The target is a nicotinamidase-like amidase from Alphaproteobacteria.

Target sequence: MTLGLDPQATALLLIDPQNWTLGMPIQPHPRHELVQRAAALIEALRSAGGTVILTRAAFSGGYADMLRTPVDVELRVPEGGIPAASLAFDDEIETAGYDVAITKRQWSAFYGTELDLQLRRRNIATVLIGGVMTNFGVESTARDAWQHNYSTIVVEDLCSSLADDMHRFSVEKILPRVARVRSLNNVLTNLPIA

Starting minibinder sequence: MKKKKEKLTKEEAKKLFDETDALFDKAFKKVRKKDGDFPPDKFQDLLLLFIKYKGYMYEYEKNGSLNGKEISELYALIDKAKKFLE

Computed backbone of the complex, before any changes:
């Protein structure tokens, strides 16, 4: 089964690979597996001429740019700001390399960011999506990528969430309607030899 | 009797961070519902403590030290996190 990947028109969107997000009790795939798998895909895609984009969830001091409209479960944030060391990308991901870093303040990496501009200017037609959390930032980004008419692939074993059933519901029931859901190995075997 | 700490040695910090990581792992498992659902207030309270803890841990890794106020705050948040195991 072929994915029809043209690496030079393909970008990896890795959602929030930060110390604080990856440090949560994520499921089903723990931090070390996600990081190892992400580094392998980053290397393979960049070697084939593709683009790697990392997103960072962060807010300005005082949280003035945080969404504050009423909801039933409000996001709680530490008094005084999220520590800079917590916001930093995982060291192994940083070392593996990237072409663009996007700061986002909501779940979707497209909302209020330069992501679409970067993808268009680089002639990207296909986006590979992984990261955390499967049913929040990953899913929201995949839904928006689909609505922007990108060919979207969610790499499910590069994704985790706060609970196994949150991950499973997203990858089994939602994401197949807006993307192709594939394993890392399937994506890697469909990249041209560099 | 409250233990007075003005600084953490490298060995003391490693032991404290290893033990605190294990503490949070147990606490998160305790607060997670059996259906794996996104927890409401209890989970978010624990998560805030975790974010602050990781901030102190990574600050120590970067700078090799925490000041006495930071150490006191770290022990206080650890004590709050222990309550989630009750």
């Amino acid at each position: 089964m072929t994915l029809g990947l043209d690496p030079q028109a393909t970008a990896l969107l890795l959602i929030d690979p930060q110390n604080w997000t990856l440090g949560m009790p994520i499921q089903p795939h723990p931090r070390h597996e996600l990081v190892q798998r992400a580094a392998a895909l980053i290397e393979a895609l960049r070697s084939a001429g593709g683009t790697v984009i990392l997103t960072r969830a962060a807010f300005s001091g005082g949280y003035a740019d945080m969404l504050r409209t009423p909801v039933d479960v409000e996001l709680r944030v530490p008094e005084g700001g999220i520590p800079a060391a917590s916001l930093a990308f995982d060291d192994e991901i940083e070392t593996a390399g990237y072409d663009v870093a996007i700061t986002k303040r909501q779940w979707s990496a497209f909302y209020g960011t330069e992501l679409d501009l970067q993808l268009r200017r680089r002639n990207i037609a296909t986006v590979l999506i992984g990261g955390v959390m499967t049913n929040f930032g990953v899913e929201s980004t995949a839904r928006d990528a689909w609505q922007h008419n990108y060919s979207t692939i969610v790499v499910e074993d590069l994704c985790s969430s706060l609970a196994d059933d949150m991950h499973r519901f997203s990858v089994e029931k939602i994401l197949p309607r807006v993307a192709r859901v594939r394993s890392l190995n399937n994506v890697l075997t469909n990249l041209p030899i560099a | 009797m409250k233990k007075k700490k003005e600084k953490l040695t490298k060995e003391e910090a490693k032991k404290l961070f290893d033990e605190t990581d294990a503490l949070f792992d147990k606490a998160f498992k305790k607060v997670r519902k059996k259906d794996g659902d996104f927890p409401p207030d209890k989970f978010q309270d624990l998560l805030l403590l975790f974010i602050k803890y990781k901030g102190y841990m990574y600050e120590y890794e970067k700078n090799g030290s925490l000041n006495g106020k930071e150490i006191s705050e770290l022990y206080a948040l650890i004590d709050k996190a222990k309550k989630f195991l009750e």

All the structures and binding outcomes that follow are computed predictions, and none has been measured.

## F50Q

Does F50Q improve binding to the target? Yes, it is predicted to. On the binder's second helix, F50 rests against the target's G23, whereas Q50 hydrogen-bonds to that glycine's backbone. Glycine leaves its backbone accessible, so an amide may suit this spot better than an aromatic ring. This variant becomes the parent, the design on which further changes are made.

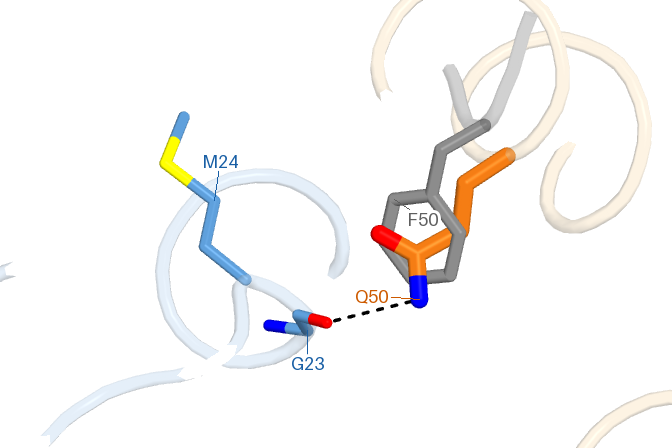
F50Q beside target G23 and M24, with the old side chain gray, the new one orange and target residues blue. Here and below, any dashes link polar atoms that lie close in one sampled model; a bond that most other predictions lack is treated as absent in the text.

## D41E

Is the D41E variant a weaker or stronger partner? Apparently neither, as modelled. Binder D41 only grazes target R76, while E41 makes a backbone hydrogen bond to it, and binder I51 gains contact with target P78. These additions bring no clear benefit, and the parent stays.

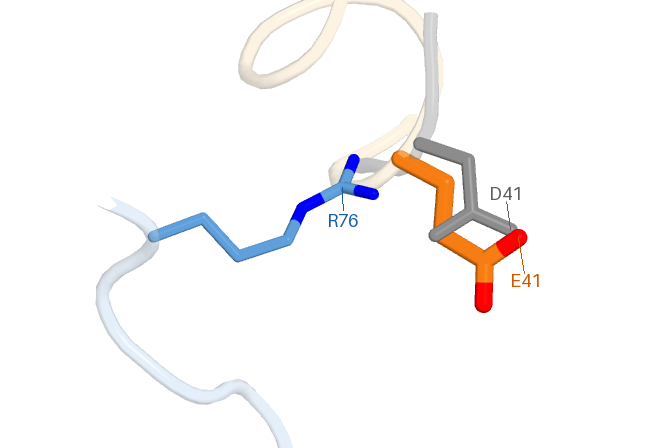
D41E next to target R76.

## Q44T+Y58K

Were the binder to carry Q44T+Y58K, how would it fare? Far worse than the parent, the prediction says. Binder Q44 lies against target R76 and hydrogen-bonds to the backbone of E74 and R76, while binder Y58 touches target A85. The variant cannot be placed reliably on the target, so its contacts are unknown and neither change can be singled out.

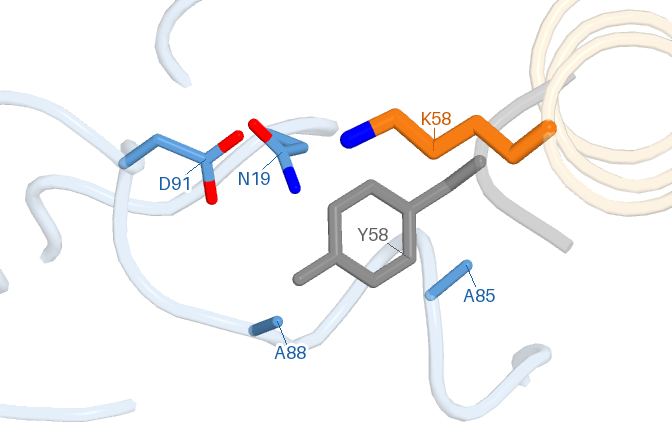
Y58K with target N19, A85, A88 and D91.

## K26E+F43M+L48D

With K26E+F43M+L48D, would the binder hold the target more firmly? No, it is expected to hold far less firmly. Binder F43 leans on target P25 and L162, but M43 finds no lasting partner. Binder L48 lies along target R76, V77 and P78, and D48 trades that packing for a salt bridge to R76. Binder position 26 stays out of contact. The new charge pair probably cannot repay the lost nonpolar packing.

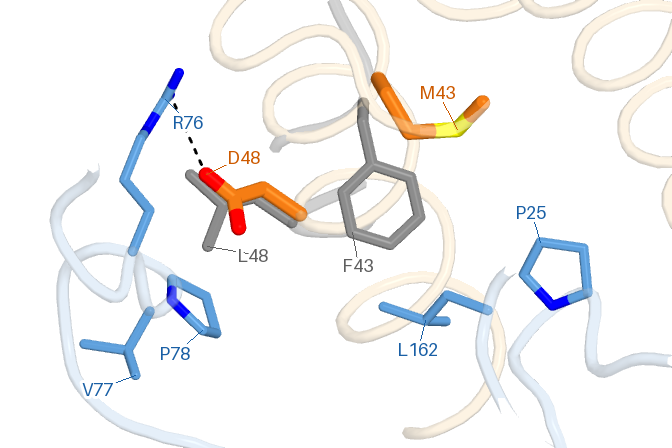
L48D and F43M among target P25, R76, V77, P78 and L162.

## F28L+Y58L

Does the F28L+Y58L variant hold on more tightly? Seemingly not; its predicted grip loosens. Binder L28 keeps the contact with target P25, and binder L58 keeps target A85 and adds N19. Elsewhere, however, the hydrogen bonds from binder Q50 to target G23 and from binder G55 to target S86 disappear. Replacing the rings with smaller side chains may alter how the binder sits.

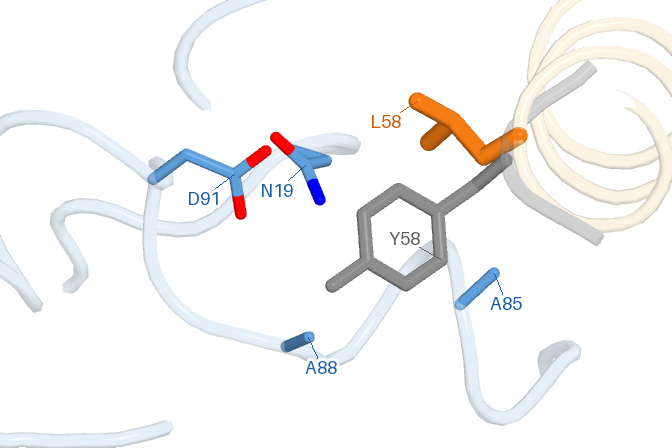
Y58L with target N19, A85, A88 and D91.

## K5N+D41E+Q44W

Is K5N+D41E+Q44W an improvement? Yes, computed binding improves, and this variant becomes the parent. Binder E41 forms a salt bridge with target R76, which the shorter D41 hardly reaches. Binder W44 gives up glutamine's hydrogen bonds to the target backbone but lies against both R76 and L162. Binder position 5 has no stable contact. Since D41E alone makes little difference, the gain presumably needs at least one of its companions.

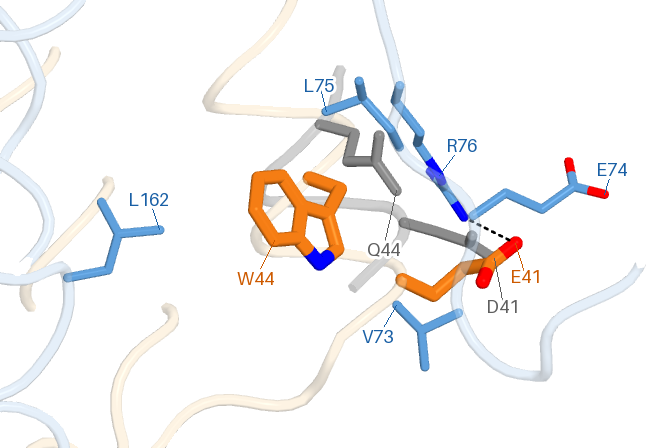
Q44W and D41E near target V73, E74, R76 and L162.

## E41D+D45E+I51E

Does E41D+D45E+I51E make a weaker or stronger partner? Much weaker, by prediction. In the parent, E41 and D45 form salt bridges with target R76, and I51 nestles against target W20 and P78. No dependable arrangement emerges for the variant. The acid swaps preserve charge, so suspicion falls on I51E, which puts a charge at a nonpolar contact, though that is an inference.

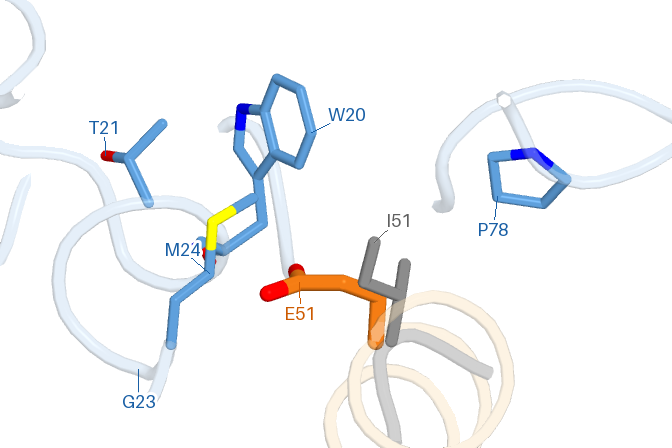
I51E overlaid on the parent's pose, near target W20, M24 and P78.

## L48K+K52F+K54I

How would a binder carrying L48K+K52F+K54I compare with the parent? It is predicted to fare far worse. Binder K48 keeps target V77 but loses P78. Binder F52 adds target P83 to its P78 contact, and I54 settles against target N19 and S86, where K54 only skims G23 and S86. Meanwhile binder Y58 loses its hydrogen bond to target N19 and its packing against A85 and S86. New contacts may be coming at the expense of more valuable ones.

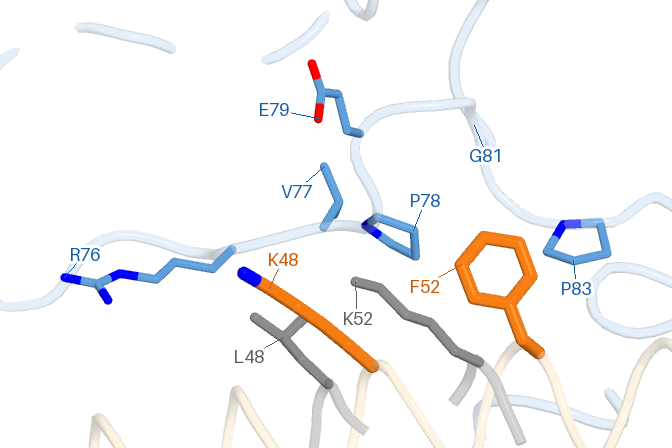
L48K and K52F along target R76, V77, P78 and P83.

## G36M+Y58N

Would G36M+Y58N give a firmer hold? No, the modelled hold is much less firm. Binder Y58 spans target N19, A85 and S86, hydrogen-bonding to R31 and the N19 backbone. The smaller N58 manages only contact with A85 and a hydrogen bond to S86. Binder position 36 remains marginal, though nearby F38 loses target M166. Tyrosine's reach and broad ring are probably missed, but the loop change may contribute.

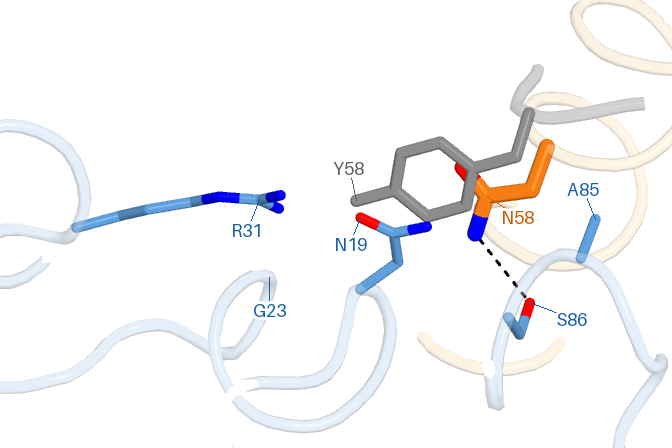
Y58N among target N19, R31, A85 and S86.

## E41I+I51E+E59F

Does the E41I+I51E+E59F variant grip more tightly? Seemingly not; its computed grip loosens greatly, and its position on the target is uncertain. Isoleucine cannot reproduce the salt bridge from binder E41 to target R76, and glutamate again replaces the isoleucine facing target W20 and P78. Binder E59 scarcely meets target A85, so the first two changes are the likelier causes.

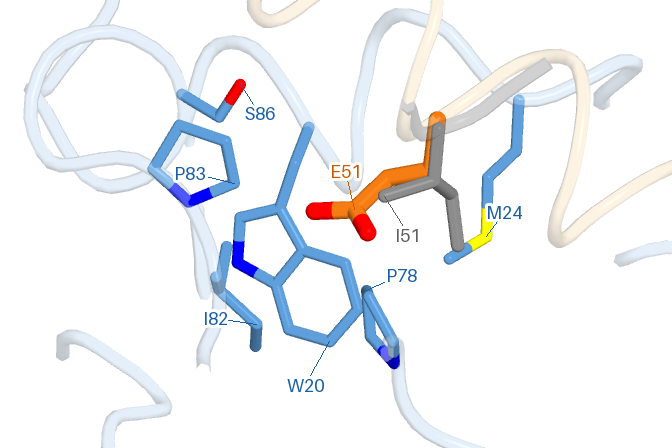
I51E superimposed on the parent's pose, with target W20, M24, P78 and P83.

## W44F+I51V+K54G

Does W44F+I51V+K54G improve binding? No, a large regression is predicted. Each change shrinks a binder side chain: W44 against target R76 and L162, I51 against W20 and P78, and K54 at the edge of G23 and S86. Lost bulk could matter, as could glycine's tendency to destabilize helices, but there is no trustworthy complex to settle the question.

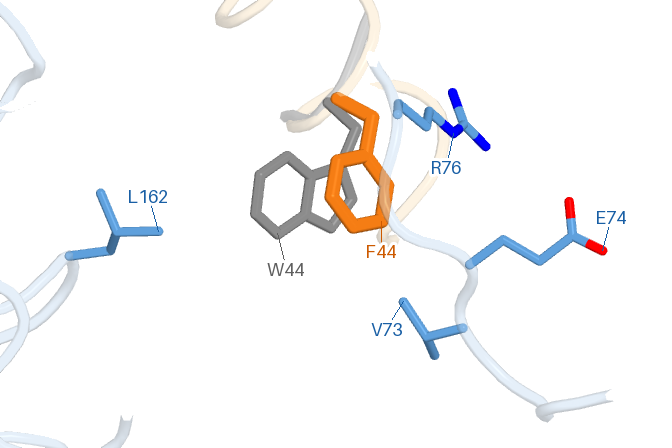
W44F placed on the parent's pose, beside target V73, E74, R76 and L162.

## E41V+W44F+Y58N

Is the E41V+W44F+Y58N variant a weaker or stronger partner? Far weaker, it appears from the prediction. It removes a binder acid paired with target R76, shrinks the ring against R76 and L162, and replaces the tyrosine bonded to target N19 and R31. Both ends of the second helix are altered at once, and with no reliable placement the blame cannot be divided.

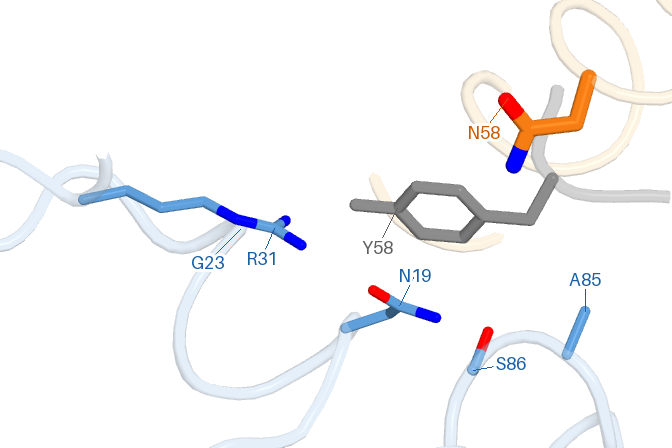
Y58N near target N19, G23, R31, A85 and S86.

## P40S+L74M

Were the binder to carry P40S+L74M, how would it fare? Likely better than the parent, as computed, so both changes are carried forward. Neither binder position, 40 in a loop or 74 in the third helix, touches the target consistently before or after. Binder K54 gains a hydrogen bond to the backbone of target G23, but the contacts do not explain how these changes help.

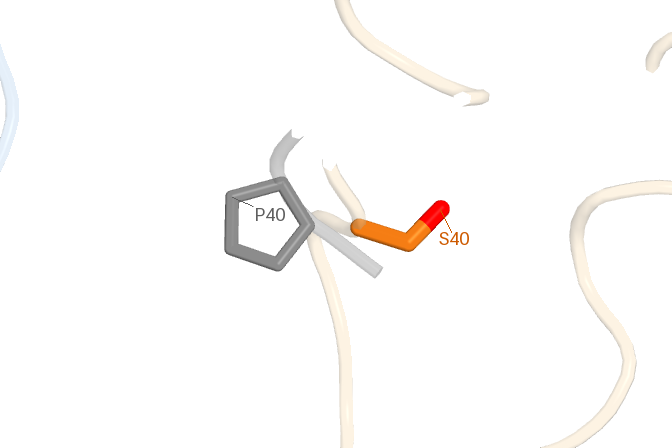
P40S, with no target residue near enough to be drawn.

## R32H

With R32H, would the binder hold on more firmly? No, less firmly, according to the prediction. From the binder's first helix, R32 hydrogen-bonds to the backbone of target P25 and L162, while H32 merely brushes Q27, L162 and A163. Binder Q50 regains its bond to target G23, without making up the loss. This lone change suggests that arginine's length and hydrogen-bond donors matter for bridging two target loops.

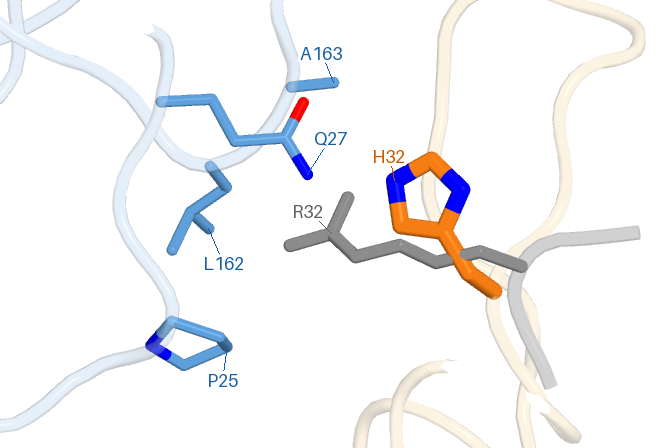
R32H beside target P25, Q27, L162 and A163.

## D35H+W44Q+M57K

Does the D35H+W44Q+M57K variant hold the target more tightly? Seemingly yes, as modelled, and it becomes the parent. Restored to the binder, Q44 loses tryptophan's contact with target L162 but hydrogen-bonds to R76 while still lying against it. Binder positions 35 and 57 have no lasting contacts. In the binder's loop, P39 now meets target V73, and D37 meets A163, although near the like-charged D165. The gain could come from glutamine, a resettled loop or both.

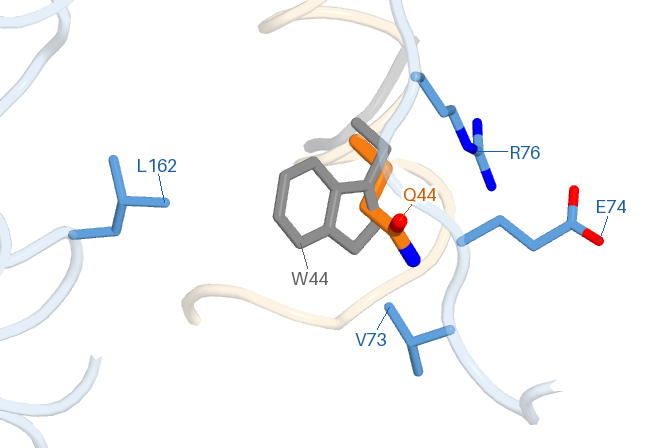
W44Q with target V73, E74, R76 and L162.

## R32Y+F38W+I51L

Does R32Y+F38W+I51L represent an improvement? No, predicted binding falls sharply. Binder Y32 keeps none of arginine's contacts with target P25, Q27 and L162. Binder W38 retains target L162 and M166 but exchanges F136 for V73, and binder L51 retains target P78 but exchanges M24 for W20. Given the R32H result, losing arginine is probably part of the cost.

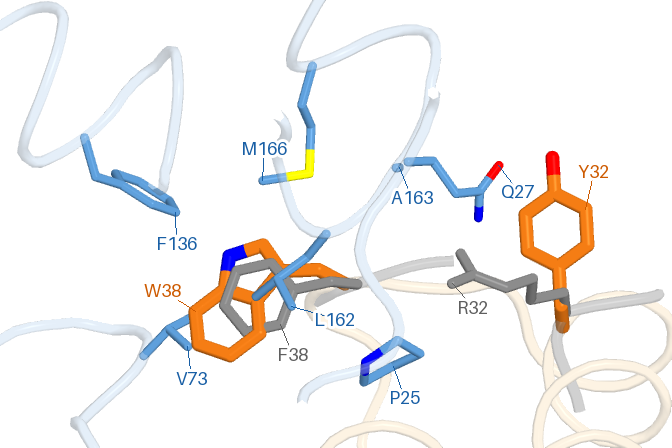
F38W and R32Y among target P25, V73, F136, L162 and M166.

## R32E+L47K+K52V

Is R32E+L47K+K52V a weaker or stronger partner? Much weaker, the computation suggests. Binder E32 cannot donate arginine's hydrogen bonds and falls out of contact, while binder F38 loses target F136. Binder K47 brings a charge against target M24 and loses P25, whereas V52 still touches target P78. The changes at 32 and 47 look the most costly, though neither is tested alone.

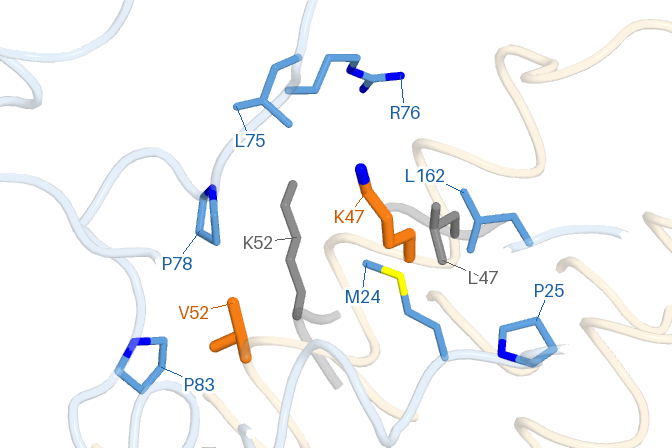
L47K and K52V near target M24, P25, P78 and P83.

## R32V+G55T+K62I

How would the binder fare with R32V+G55T+K62I? It is expected to do far worse than the parent, and no convincing bound arrangement emerges. Valine cannot replace the hydrogen bonds of binder R32. Threonine adds bulk where binder G55 passes close to target P83 and S86, and K62I alters a contact with target A85. Crowding may compound the loss of arginine, but that is conjecture.

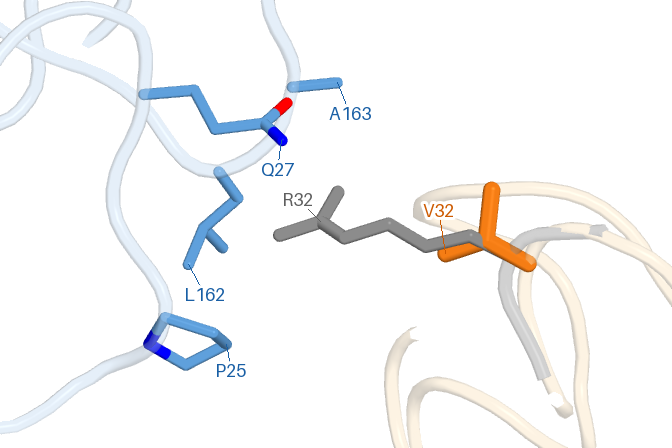
R32V laid over the parent's pose, with target P25, Q27, L162 and A163.

## What the predictions favor

The best design overall carries K5N+D35H+P40S+D41E+F50Q+M57K+L74M, with position 44 back at its original glutamine. It is predicted to bind far better than the start, and its interface is modelled with confidence.

Final sequence: MKKKNEKLTKEEAKKLFDETDALFDKAFKKVRKKHGDFPSEKFQDLLLLQIKYKGYKYEYEKNGSLNGKEISEMYALIDKAKKFLE

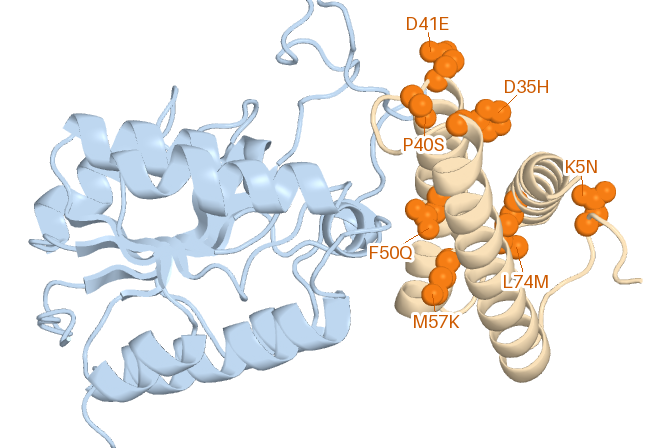
The final complex, with the target pale blue, the binder pale orange and side chains that differ from the start as orange spheres.

So what does this target want? The predictions favor arginine at binder position 32, reaching the backbone of target P25 and L162. Around target R76 they favor the binder acids E41 and D45, with glutamine at 44, although tryptophan there also appears in an improved variant. At binder position 50 they prefer glutamine to phenylalanine, even though its bond to target G23 comes and goes and is absent from the final model.

Nonpolar binder side chains carry much of the rest: F28 and L47 at target P25, F38 at F136, L162 and M166, and L48 and I51 around P78. Binder Y58 supplies both a ring and a hydrogen bond at the target patch formed by N19, A85 and S86.

The predictions disfavor replacing binder R32 or Y58, and placing charges at binder positions 47, 48 or 51. Of these warnings, only the one about R32 is backed by an isolated change; the others are inferred from changes made together.